A nanobody against a bacterial archease, step by step

The target is an archease domain-containing protein from bacteria.

Target sequence: MTRFRKPYRLITHTADLGMEVRGMNLPDLFAQAGWSFFDIMMEARRIDLRQERPIAVKAPDREALLVAWLGELLYLFESRQLVFGMFTIQSLTSHTIQALGRGELFDSEKHGLKLAVKAVTYHQLRIWQEKGIWKARVIFDL

Starting nanobody, numbered sequentially rather than by an antibody scheme: EVQLVESGGGLVQAGGSLRLSCVASGINSNILGMAWYRQPPGNERDWVATIIRKNINYADSVKGRFTVSRDNAKNTLYLQMNSLEPEDTATYYCWDLIRQIWGQGTLVTVSS

Predicted starting complex, target first:
Amino acid sequence: MTRFRKPYRLITHTADLGMEVRGMNLPDLFAQAGWSFFDIMMEARRIDLRQERPIAVKAPDREALLVAWLGELLYLFESRQLVFGMFTIQSLTSHTIQALGRGELFDSEKHGLKLAVKAVTYHQLRIWQEKGIWKARVIFDL
Amino acid sequence: EVQLVESGGGLVQAGGSLRLSCVASGINSNILGMAWYRQPPGNERDWVATIIRKNINYADSVKGRFTVSRDNAKNTLYLQMNSLEPEDTATYYCWDLIRQIWGQGTLVTVSS
């Protein structure tokens, strides 16, 4: 019944689950990674864009920045019950990201917690470009 | 190519039970991670349950009434539905999380 393609596919690795996500450029890749992260855990299409939150993260390099980005989203979900259905990337360097996240408070009946992610890991972490499309591989600890 | 086929749907009175099956077939058809969804008449498809490895999660509306299990030797996923209510009326679909494929669906009608 879904009429659109998701920007990610799930991948398996030993005892853990991961994703391969795509974006048109690096800022888009980070936005799509954020959305995909929530869609793995819940029904992201059911997240209403009721409130905005600025999100800023720093890291030593681009790959570490992706893990730090998703880790901050996990932290906001765990500590503030915030879930996001849309990201606007305001700036992105190899060491920093500044974004505006739009979403609402988590509601288990509305969103459905399909899968709980324990941690975002560095295992086999990769960002690459393939035929003009940016991609990333991220493995989660469940 | 893997195919999913649901079965076990039908008409049942409120308070009754049904057991749905989803059989995976084809080359490399091993079940890796699966979910059940349902689509009530005239409505969107709703998440029901997910099983991946040993982790099982249920939608709030079915907790305690529905149980997911699987038989890896038969590449089959089950949904045991107890204490059925008219609101459970829907077409039930299985979904392969990794391969991103749907089954054809099986209709469950719960009469009051």
């Amino acid at each position: 019944m879904t009429r659109f393609r998701k920007p990610y596919r799930l991948i398996t690795h030993t005892a853990d689950l991961g994703m391969e996500v795509r974006g048109m450029n690096l800022p888009d890749l980070f936005a799509q990674a954020g959305w995909s992260f929530f869609d793995i855990m819940m029904e992201a299409r059911r997240i209403d864009l009721r409130q905005e939150r600025p999100i800023a993260v720093k890291a030593p390099d681009r790959e570490a920045l992706l893990v730090a980005w998703l880790g901050e989203l996990l932290y906001l979900f765990e500590s503030r019950q915030l879930v996001f259905g849309m990201f606007t990337i305001q700036s992105l360097t190899s060491h920093t990201i500044q974004a505006l996240g739009r979403g609402e408070l988590f509601d288990s009946e509305k969103h459905g917690l399909k899968l709980a992610v324990k941690a975002v890991t560095y295992h086999q972490l990769r960002i690459w470009q393939e035929k003009g499309i940016w991609k990333a591989r991220v493995i989660f600890d469940l | 190519e893997v195919q999913l086929v649901e079965s076990g749907g039908g008409l049942v009175q409120a308070g009754g039970s049904l057991r749905l099956s989803c059989v995976a077939s084809g080359i490399n058809s091993n079940i890796l991670g699966m979910a059940w969804y349902r689509q009530p008449p005239g409505n969107e498809r709703d998440w029901v349950a997910t099983i991946i490895r040993k982790n099982i999660n249920y939608a709030d509306s079915v907790k305690g009434r529905f149980t997911v299990s699987r038989d890896n030797a038969k590449n089959t996923l089950y949904l045991q539905m107890n204490s059925l209510e008219p609101e459970d009326t829907a077409t039930y679909y299985c979904w392969d999380l990794i391969r991103q494929i749907w089954g054809q669906g099986t209709l469950v009608t719960v009469s009051s």

All structures and changes in binding described here are computed predictions, not experimental observations.

The first step, Ile52Val in the binder's CDR2, ranks higher than the starting design and becomes the parent, the design on which further mutations are made. Both side chains rest against target Leu115. Valine keeps this hydrophobic contact with one carbon fewer, but the contacts do not explain its advantage.

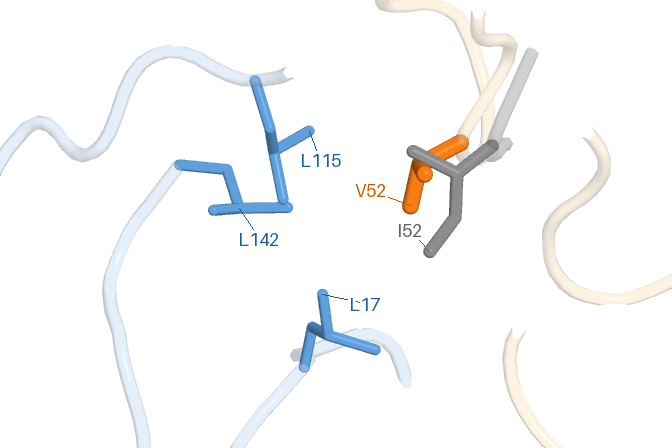
Ile52Val near target Leu17, Leu115 and Leu142, with the old side chain gray, the new one orange and target residues blue. Here and below, any dashes link polar atoms that lie close in one sampled model; the text counts only contacts that most of the models share.

Gly33Tyr, in CDR1, ranks higher and is carried forward. Glycine has no side chain and makes no lasting contact, whereas tyrosine lies against target Thr12 and Leu17. The ring probably helps by covering nonpolar surface that glycine leaves open.

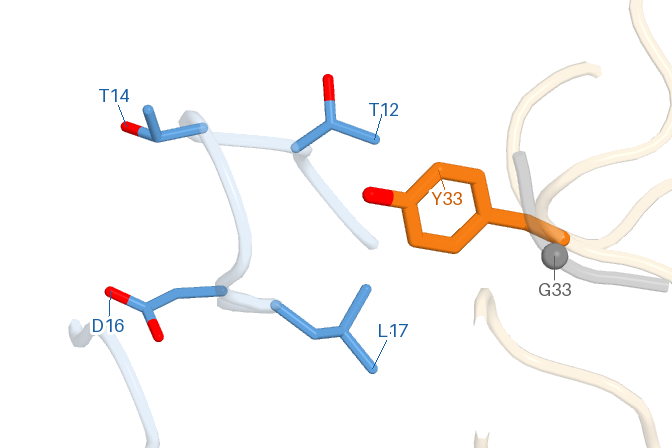
Gly33Tyr with target Thr12, Thr14, Asp16 and Leu17.

Combining Tyr33Gln with Leu97Gln in CDR3 gives a design that ranks far lower, so the parent stays. Position 33 loses its hold on target Thr12 and Leu17. Position 97 leaves target Leu10 to touch Leu115 and hydrogen-bond to the Lys114 backbone, and the nanobody docks differently. Two polar amides seem poor substitutes for the hydrophobic packing, though their effects cannot be separated.

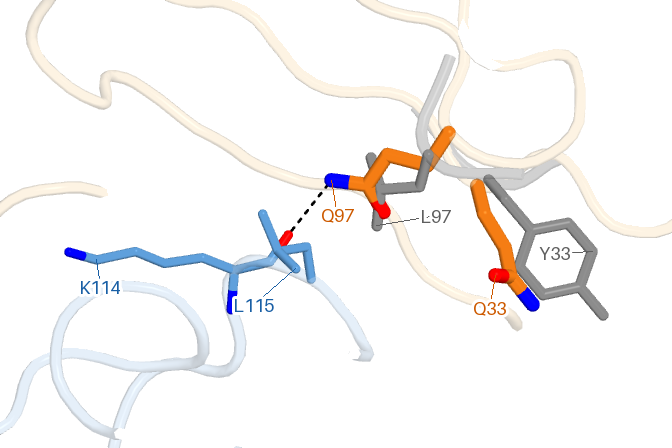
Tyr33Gln and Leu97Gln by target Lys114 and Leu115, with the old binder overlaid on the new pose.

Tyr33Lys alone ranks far lower than the parent and is dropped. The ring that met target Thr12 and Leu17 is gone, and the nanobody can no longer be placed reliably on the target. A flexible, charged side chain is plausibly a poor match for a patch that accommodates a flat ring.

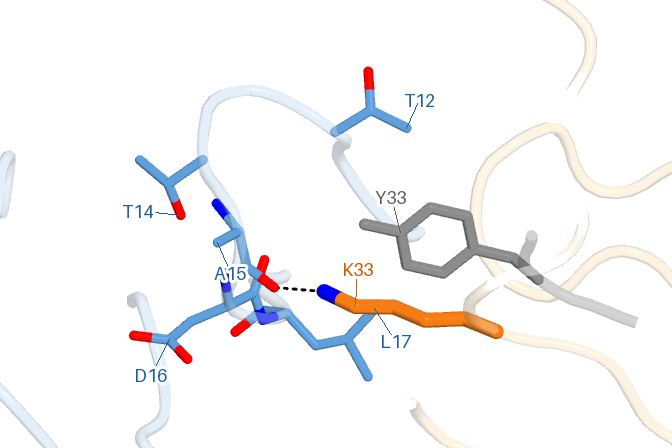
Tyr33Lys with target Thr12, Asp16 and Leu17.

With Asn55Arg in CDR2, the ranking is about the same and the parent is kept. Asparagine only grazes target Leu142, while arginine leans on it and hydrogen-bonds to its backbone. Binder Tyr37 also gains a hydrogen bond to target Glu43. However, the new positive charge sits near target Lys118, and repulsion may cancel these gains.

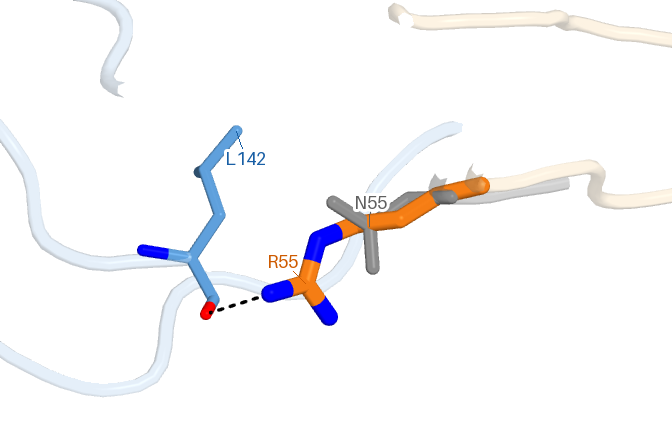
Asn55Arg beside target Leu142.

Arg53Tyr in CDR2, together with Leu97Val, ranks lower and is set aside. Tyrosine keeps arginine's hydrogen bond to the target Thr14 backbone and its contact with Ala15, and adds packing against Thr14. Binder Tyr33 gains a bond to the same backbone. The shorter Val97, though, hardly reaches target Leu10. That loss is the likelier cause, although this step alone cannot show it.

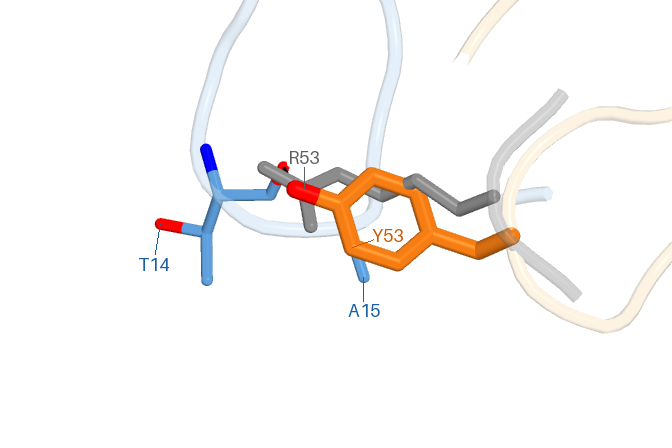
Arg53Tyr with target Thr14 and Ala15.

Pairing Arg53Tyr with another CDR2 mutation, Thr50Trp, also ranks lower, and neither is kept. Threonine just brushes target Lys114, whereas tryptophan presses on both Lys114 and Leu10, and binder Leu97 loses its own contact with that leucine. Tyr53 touches target Ala15 without the bond to Thr14, and binder Asp46 comes near the similarly charged target Glu43. These costs may outweigh a new hydrogen bond from Tyr33 to the target Thr14 backbone and new packing of Val52 against target Leu17.

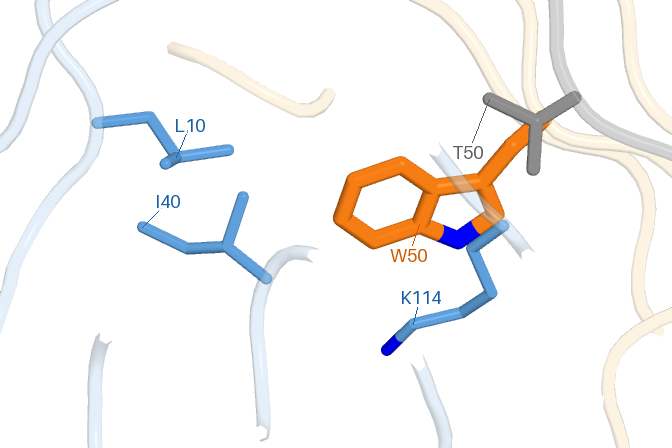
Thr50Trp with target Leu10, Ile40 and Lys114.

Leu97Phe ranks lower, so leucine stays. Both residues sit against target Leu10, and no lost contact accounts for the drop. Perhaps a rigid ring fits there less well than a branched aliphatic chain.

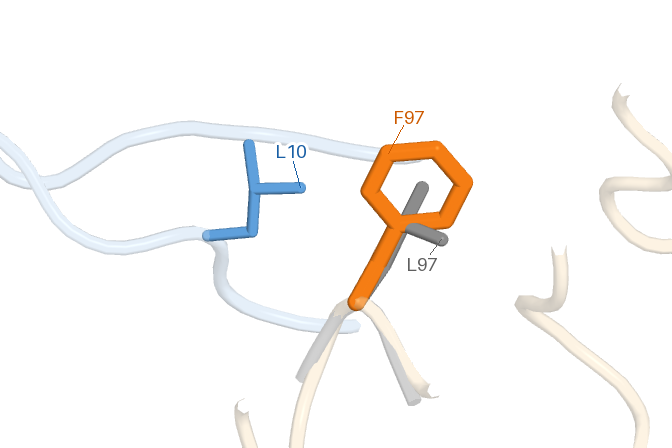
Leu97Phe beside target Leu10.

Two CDR3 mutations, Leu97Pro and Ile98Tyr, together rank far lower and are discarded. Proline still meets target Leu10. Tyr98 also keeps that contact, but exchanges target Thr12 for Ile11 and His13. Binder Tyr33 loses Thr12 as well, while binder Leu32 picks up target His13 and binder Tyr37 bonds to target Glu43. Uncovering Thr12 could be responsible, as could proline's constraint on the loop backbone.

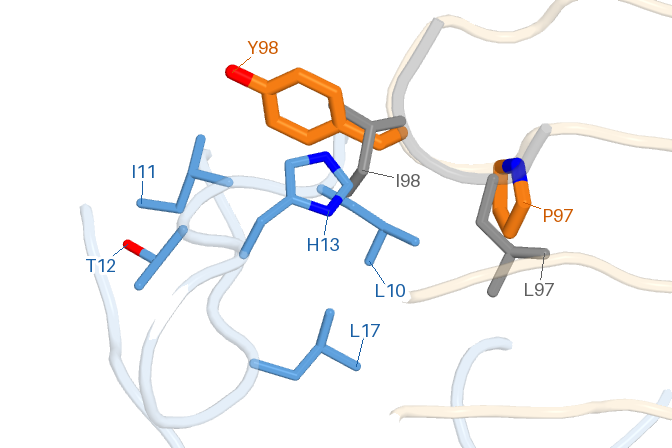
Leu97Pro and Ile98Tyr with target Leu10, Ile11, Thr12 and His13.

Arg53His with Asn55Val ranks about level with the parent, which is retained. Histidine preserves both the hydrogen bond to the target Thr14 backbone and the contact with Ala15, and valine gives up only a glancing touch on target Leu142. Binder Tyr33 adds a bond to the target His13 backbone, with no evident net benefit.

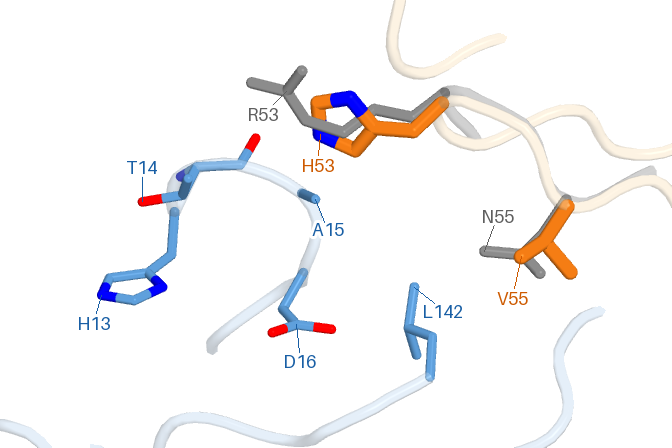
Arg53His and Asn55Val with target His13, Thr14, Ala15 and Leu142.

Val52Trp leaves the ranking essentially unchanged and is not adopted. Where valine touches only target Leu115, tryptophan also reaches Leu10, Thr12, Leu17 and Leu142, and binder Thr50 now meets Leu115 too. Yet binder Tyr33 loses target Leu17. The large ring may partly be taking over surface that was already covered, so more contacts need not mean tighter predicted binding.

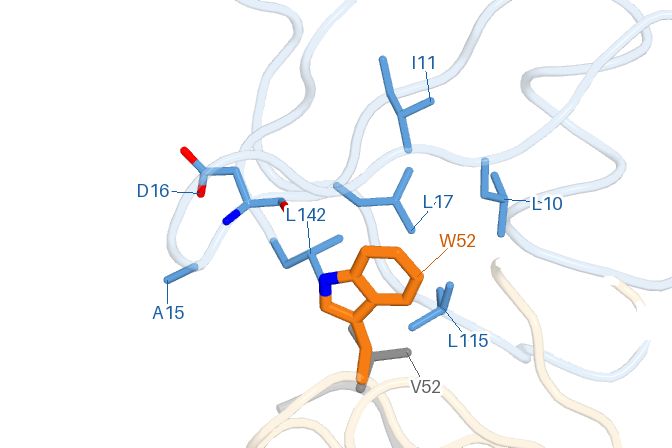
Val52Trp among target Leu10, Leu17, Leu115 and Leu142.

Arg53Lys and the CDR3 mutation Arg99Lys come out about even with the parent, which stands. Lys53 hydrogen-bonds to the backbone of target His13 as well as Thr14, but no longer rests on Ala15. Position 99 has no stable contact in either form. Both swaps preserve charge, consistent with the lack of change.

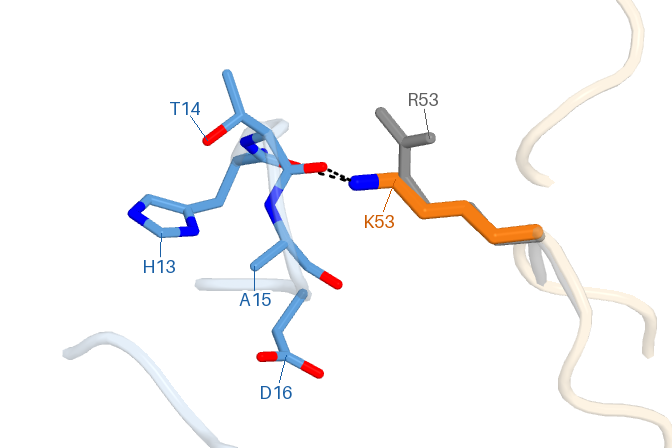
Arg53Lys with target His13, Thr14, Ala15 and Asp16.

Asn57Trp, in CDR2, ranks about the same and is left behind. Asparagine lies against target Lys114 and hydrogen-bonds to its backbone. Tryptophan trades that bond for broader packing across target Lys114, Leu115 and Ala116. Meanwhile binder Val52 loses Leu115, and binder Asp60 loses its bond to the target Glu109 backbone, so gains and losses appear to balance.

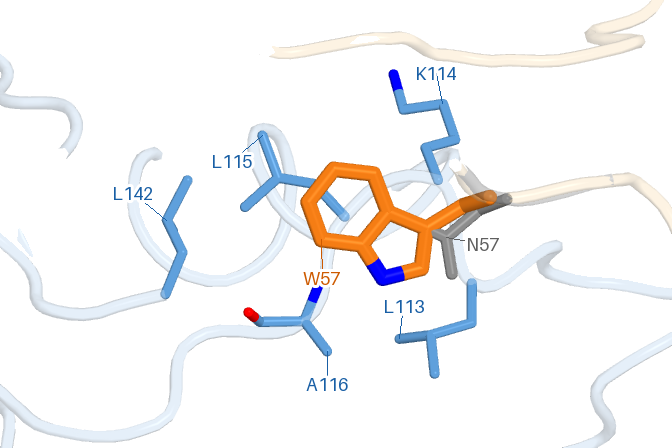
Asn57Trp with target Lys114, Leu115 and Ala116.

Asn28Gly in CDR1, combined with Gln100Glu in CDR3, ranks higher, and both pass into the new parent. Position 28 makes no persistent contact before or after. Gln100 has none either, but Glu100 lightly touches target Tyr8 and Arg9. Its negative charge may be attracted to the arginine, though no salt bridge is seen, or glycine may let CDR1 take a more favorable shape. Neither mutation can be credited alone.

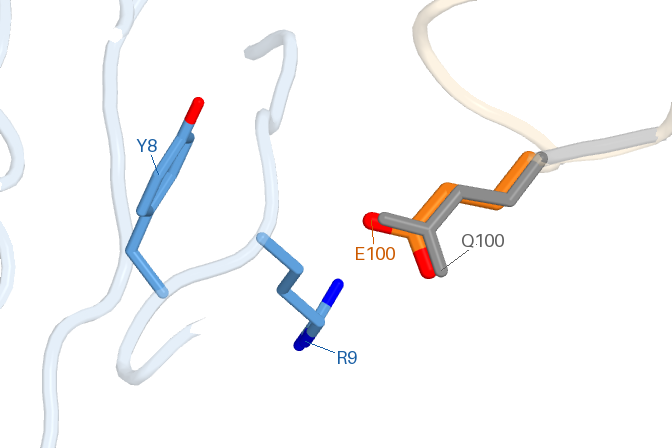
Gln100Glu beside target Tyr8 and Arg9.

Tyr33Asn plus Asn57Asp ranks far lower than this parent and is rejected. The original residues engage target Thr12, Leu17 and Lys114, but the variant has no dependable binding arrangement to compare. Losing the ring is a likely cause, given the result with Tyr33Lys, although the new charge at 57 may contribute.

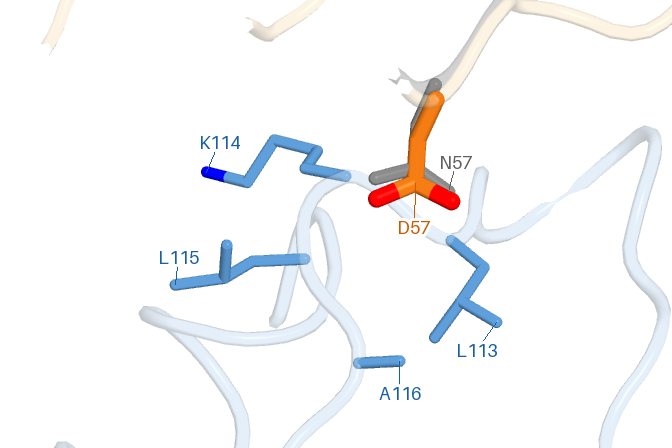
Asn57Asp with target Leu113, Lys114, Leu115 and Ala116.

Leu97Val, now on its own, ranks lower, and leucine is again retained. One carbon shorter, valine only skims target Leu10 where leucine packs against it. This suggests that reach matters here, and that Leu97Val could account for the earlier drop when it was paired with Arg53Tyr.

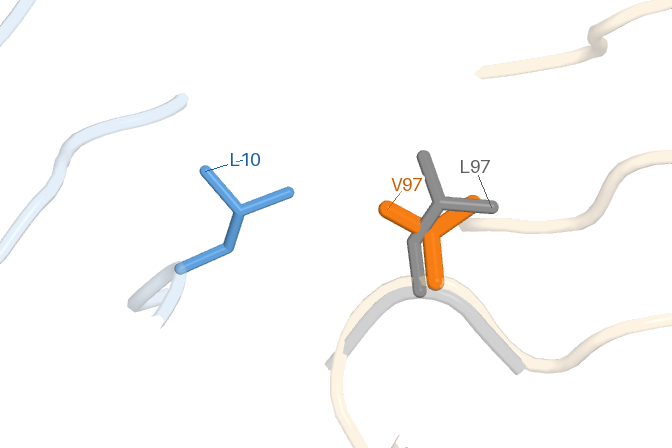
Leu97Val beside target Leu10.

Arg53Leu and Lys54Glu, neighbors in CDR2, make little difference to the ranking and are not taken up. In the current parent Arg53 simply rests on target Ala15, and leucine does likewise. Position 54 forms no consistent contact either way. Positive charge on this part of the loop thus seems dispensable.

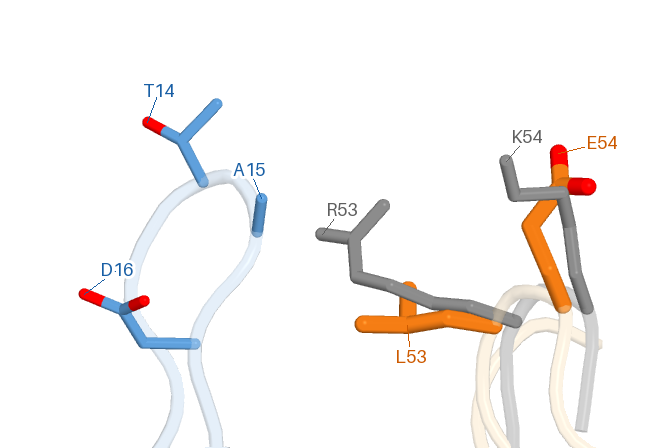
Arg53Leu and Lys54Glu with target Thr14, Ala15 and Asp16.

Tyr33Phe ranks on a par with the parent, so tyrosine remains. Phenylalanine covers target Thr12 and Leu17 just as tyrosine does. Since only the hydroxyl is removed, the ring appears to supply the benefit at this position.

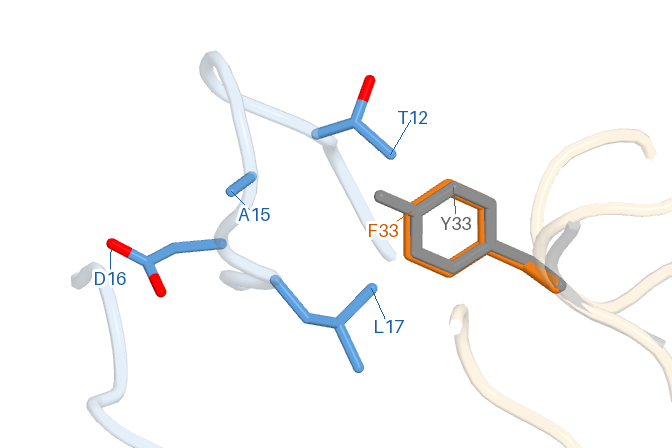
Tyr33Phe with target Thr12, Ala15, Asp16 and Leu17.

The best design carries Asn28Gly, Gly33Tyr, Ile52Val and Gln100Glu. It ranks far higher than the start, and its interface is predicted with confidence.

Final sequence: EVQLVESGGGLVQAGGSLRLSCVASGIGSNILYMAWYRQPPGNERDWVATIVRKNINYADSVKGRFTVSRDNAKNTLYLQMNSLEPEDTATYYCWDLIREIWGQGTLVTVSS

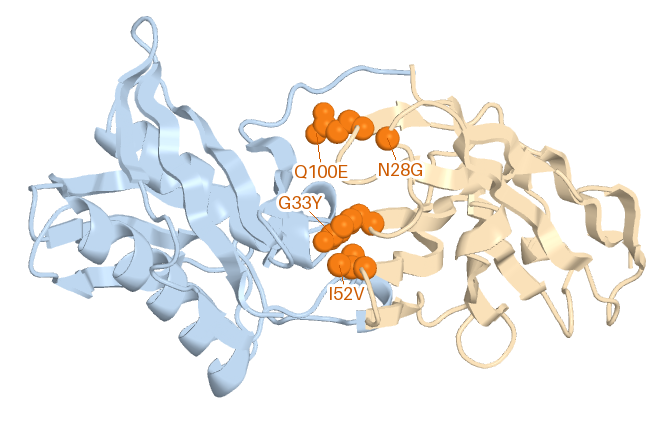
The whole final complex, with the target pale blue, the binder pale orange and side chains that differ from the start as orange spheres.

Against this target, the predictions favor a binder that covers target Leu10, Thr12, Leu17 and Leu115 with well-fitted hydrophobic side chains. That means an aromatic ring, tyrosine or phenylalanine, at binder position 33, and leucine at 97, with Ile98 alongside on target Leu10 and Thr12. At binder position 52, valine is preferred to isoleucine, and tryptophan does about as well as valine. Gly28 and Glu100 are favored as a pair.

The framework supplies further contacts that no step tests. Binder Glu44 and Asp46 form salt bridges with target Arg45 and Arg46, respectively, binder Trp47 lies along target Gly112 to Lys114, and binder Asp60 hydrogen-bonds to target Ser108 and the Glu109 backbone. In CDR2, positions 53 to 55 accept several substitutions without gain, and position 57 can meet target Lys114 with either asparagine or tryptophan.

The predictions disfavor lysine at binder position 33 and valine or phenylalanine at 97. Amides at 33, glutamine or proline at 97, Trp50, Tyr53, Asp57 and Tyr98 appear only in lower-ranking pairs, so the case against each is less certain. Added bulk that costs a neighboring residue its contact brings no predicted advantage.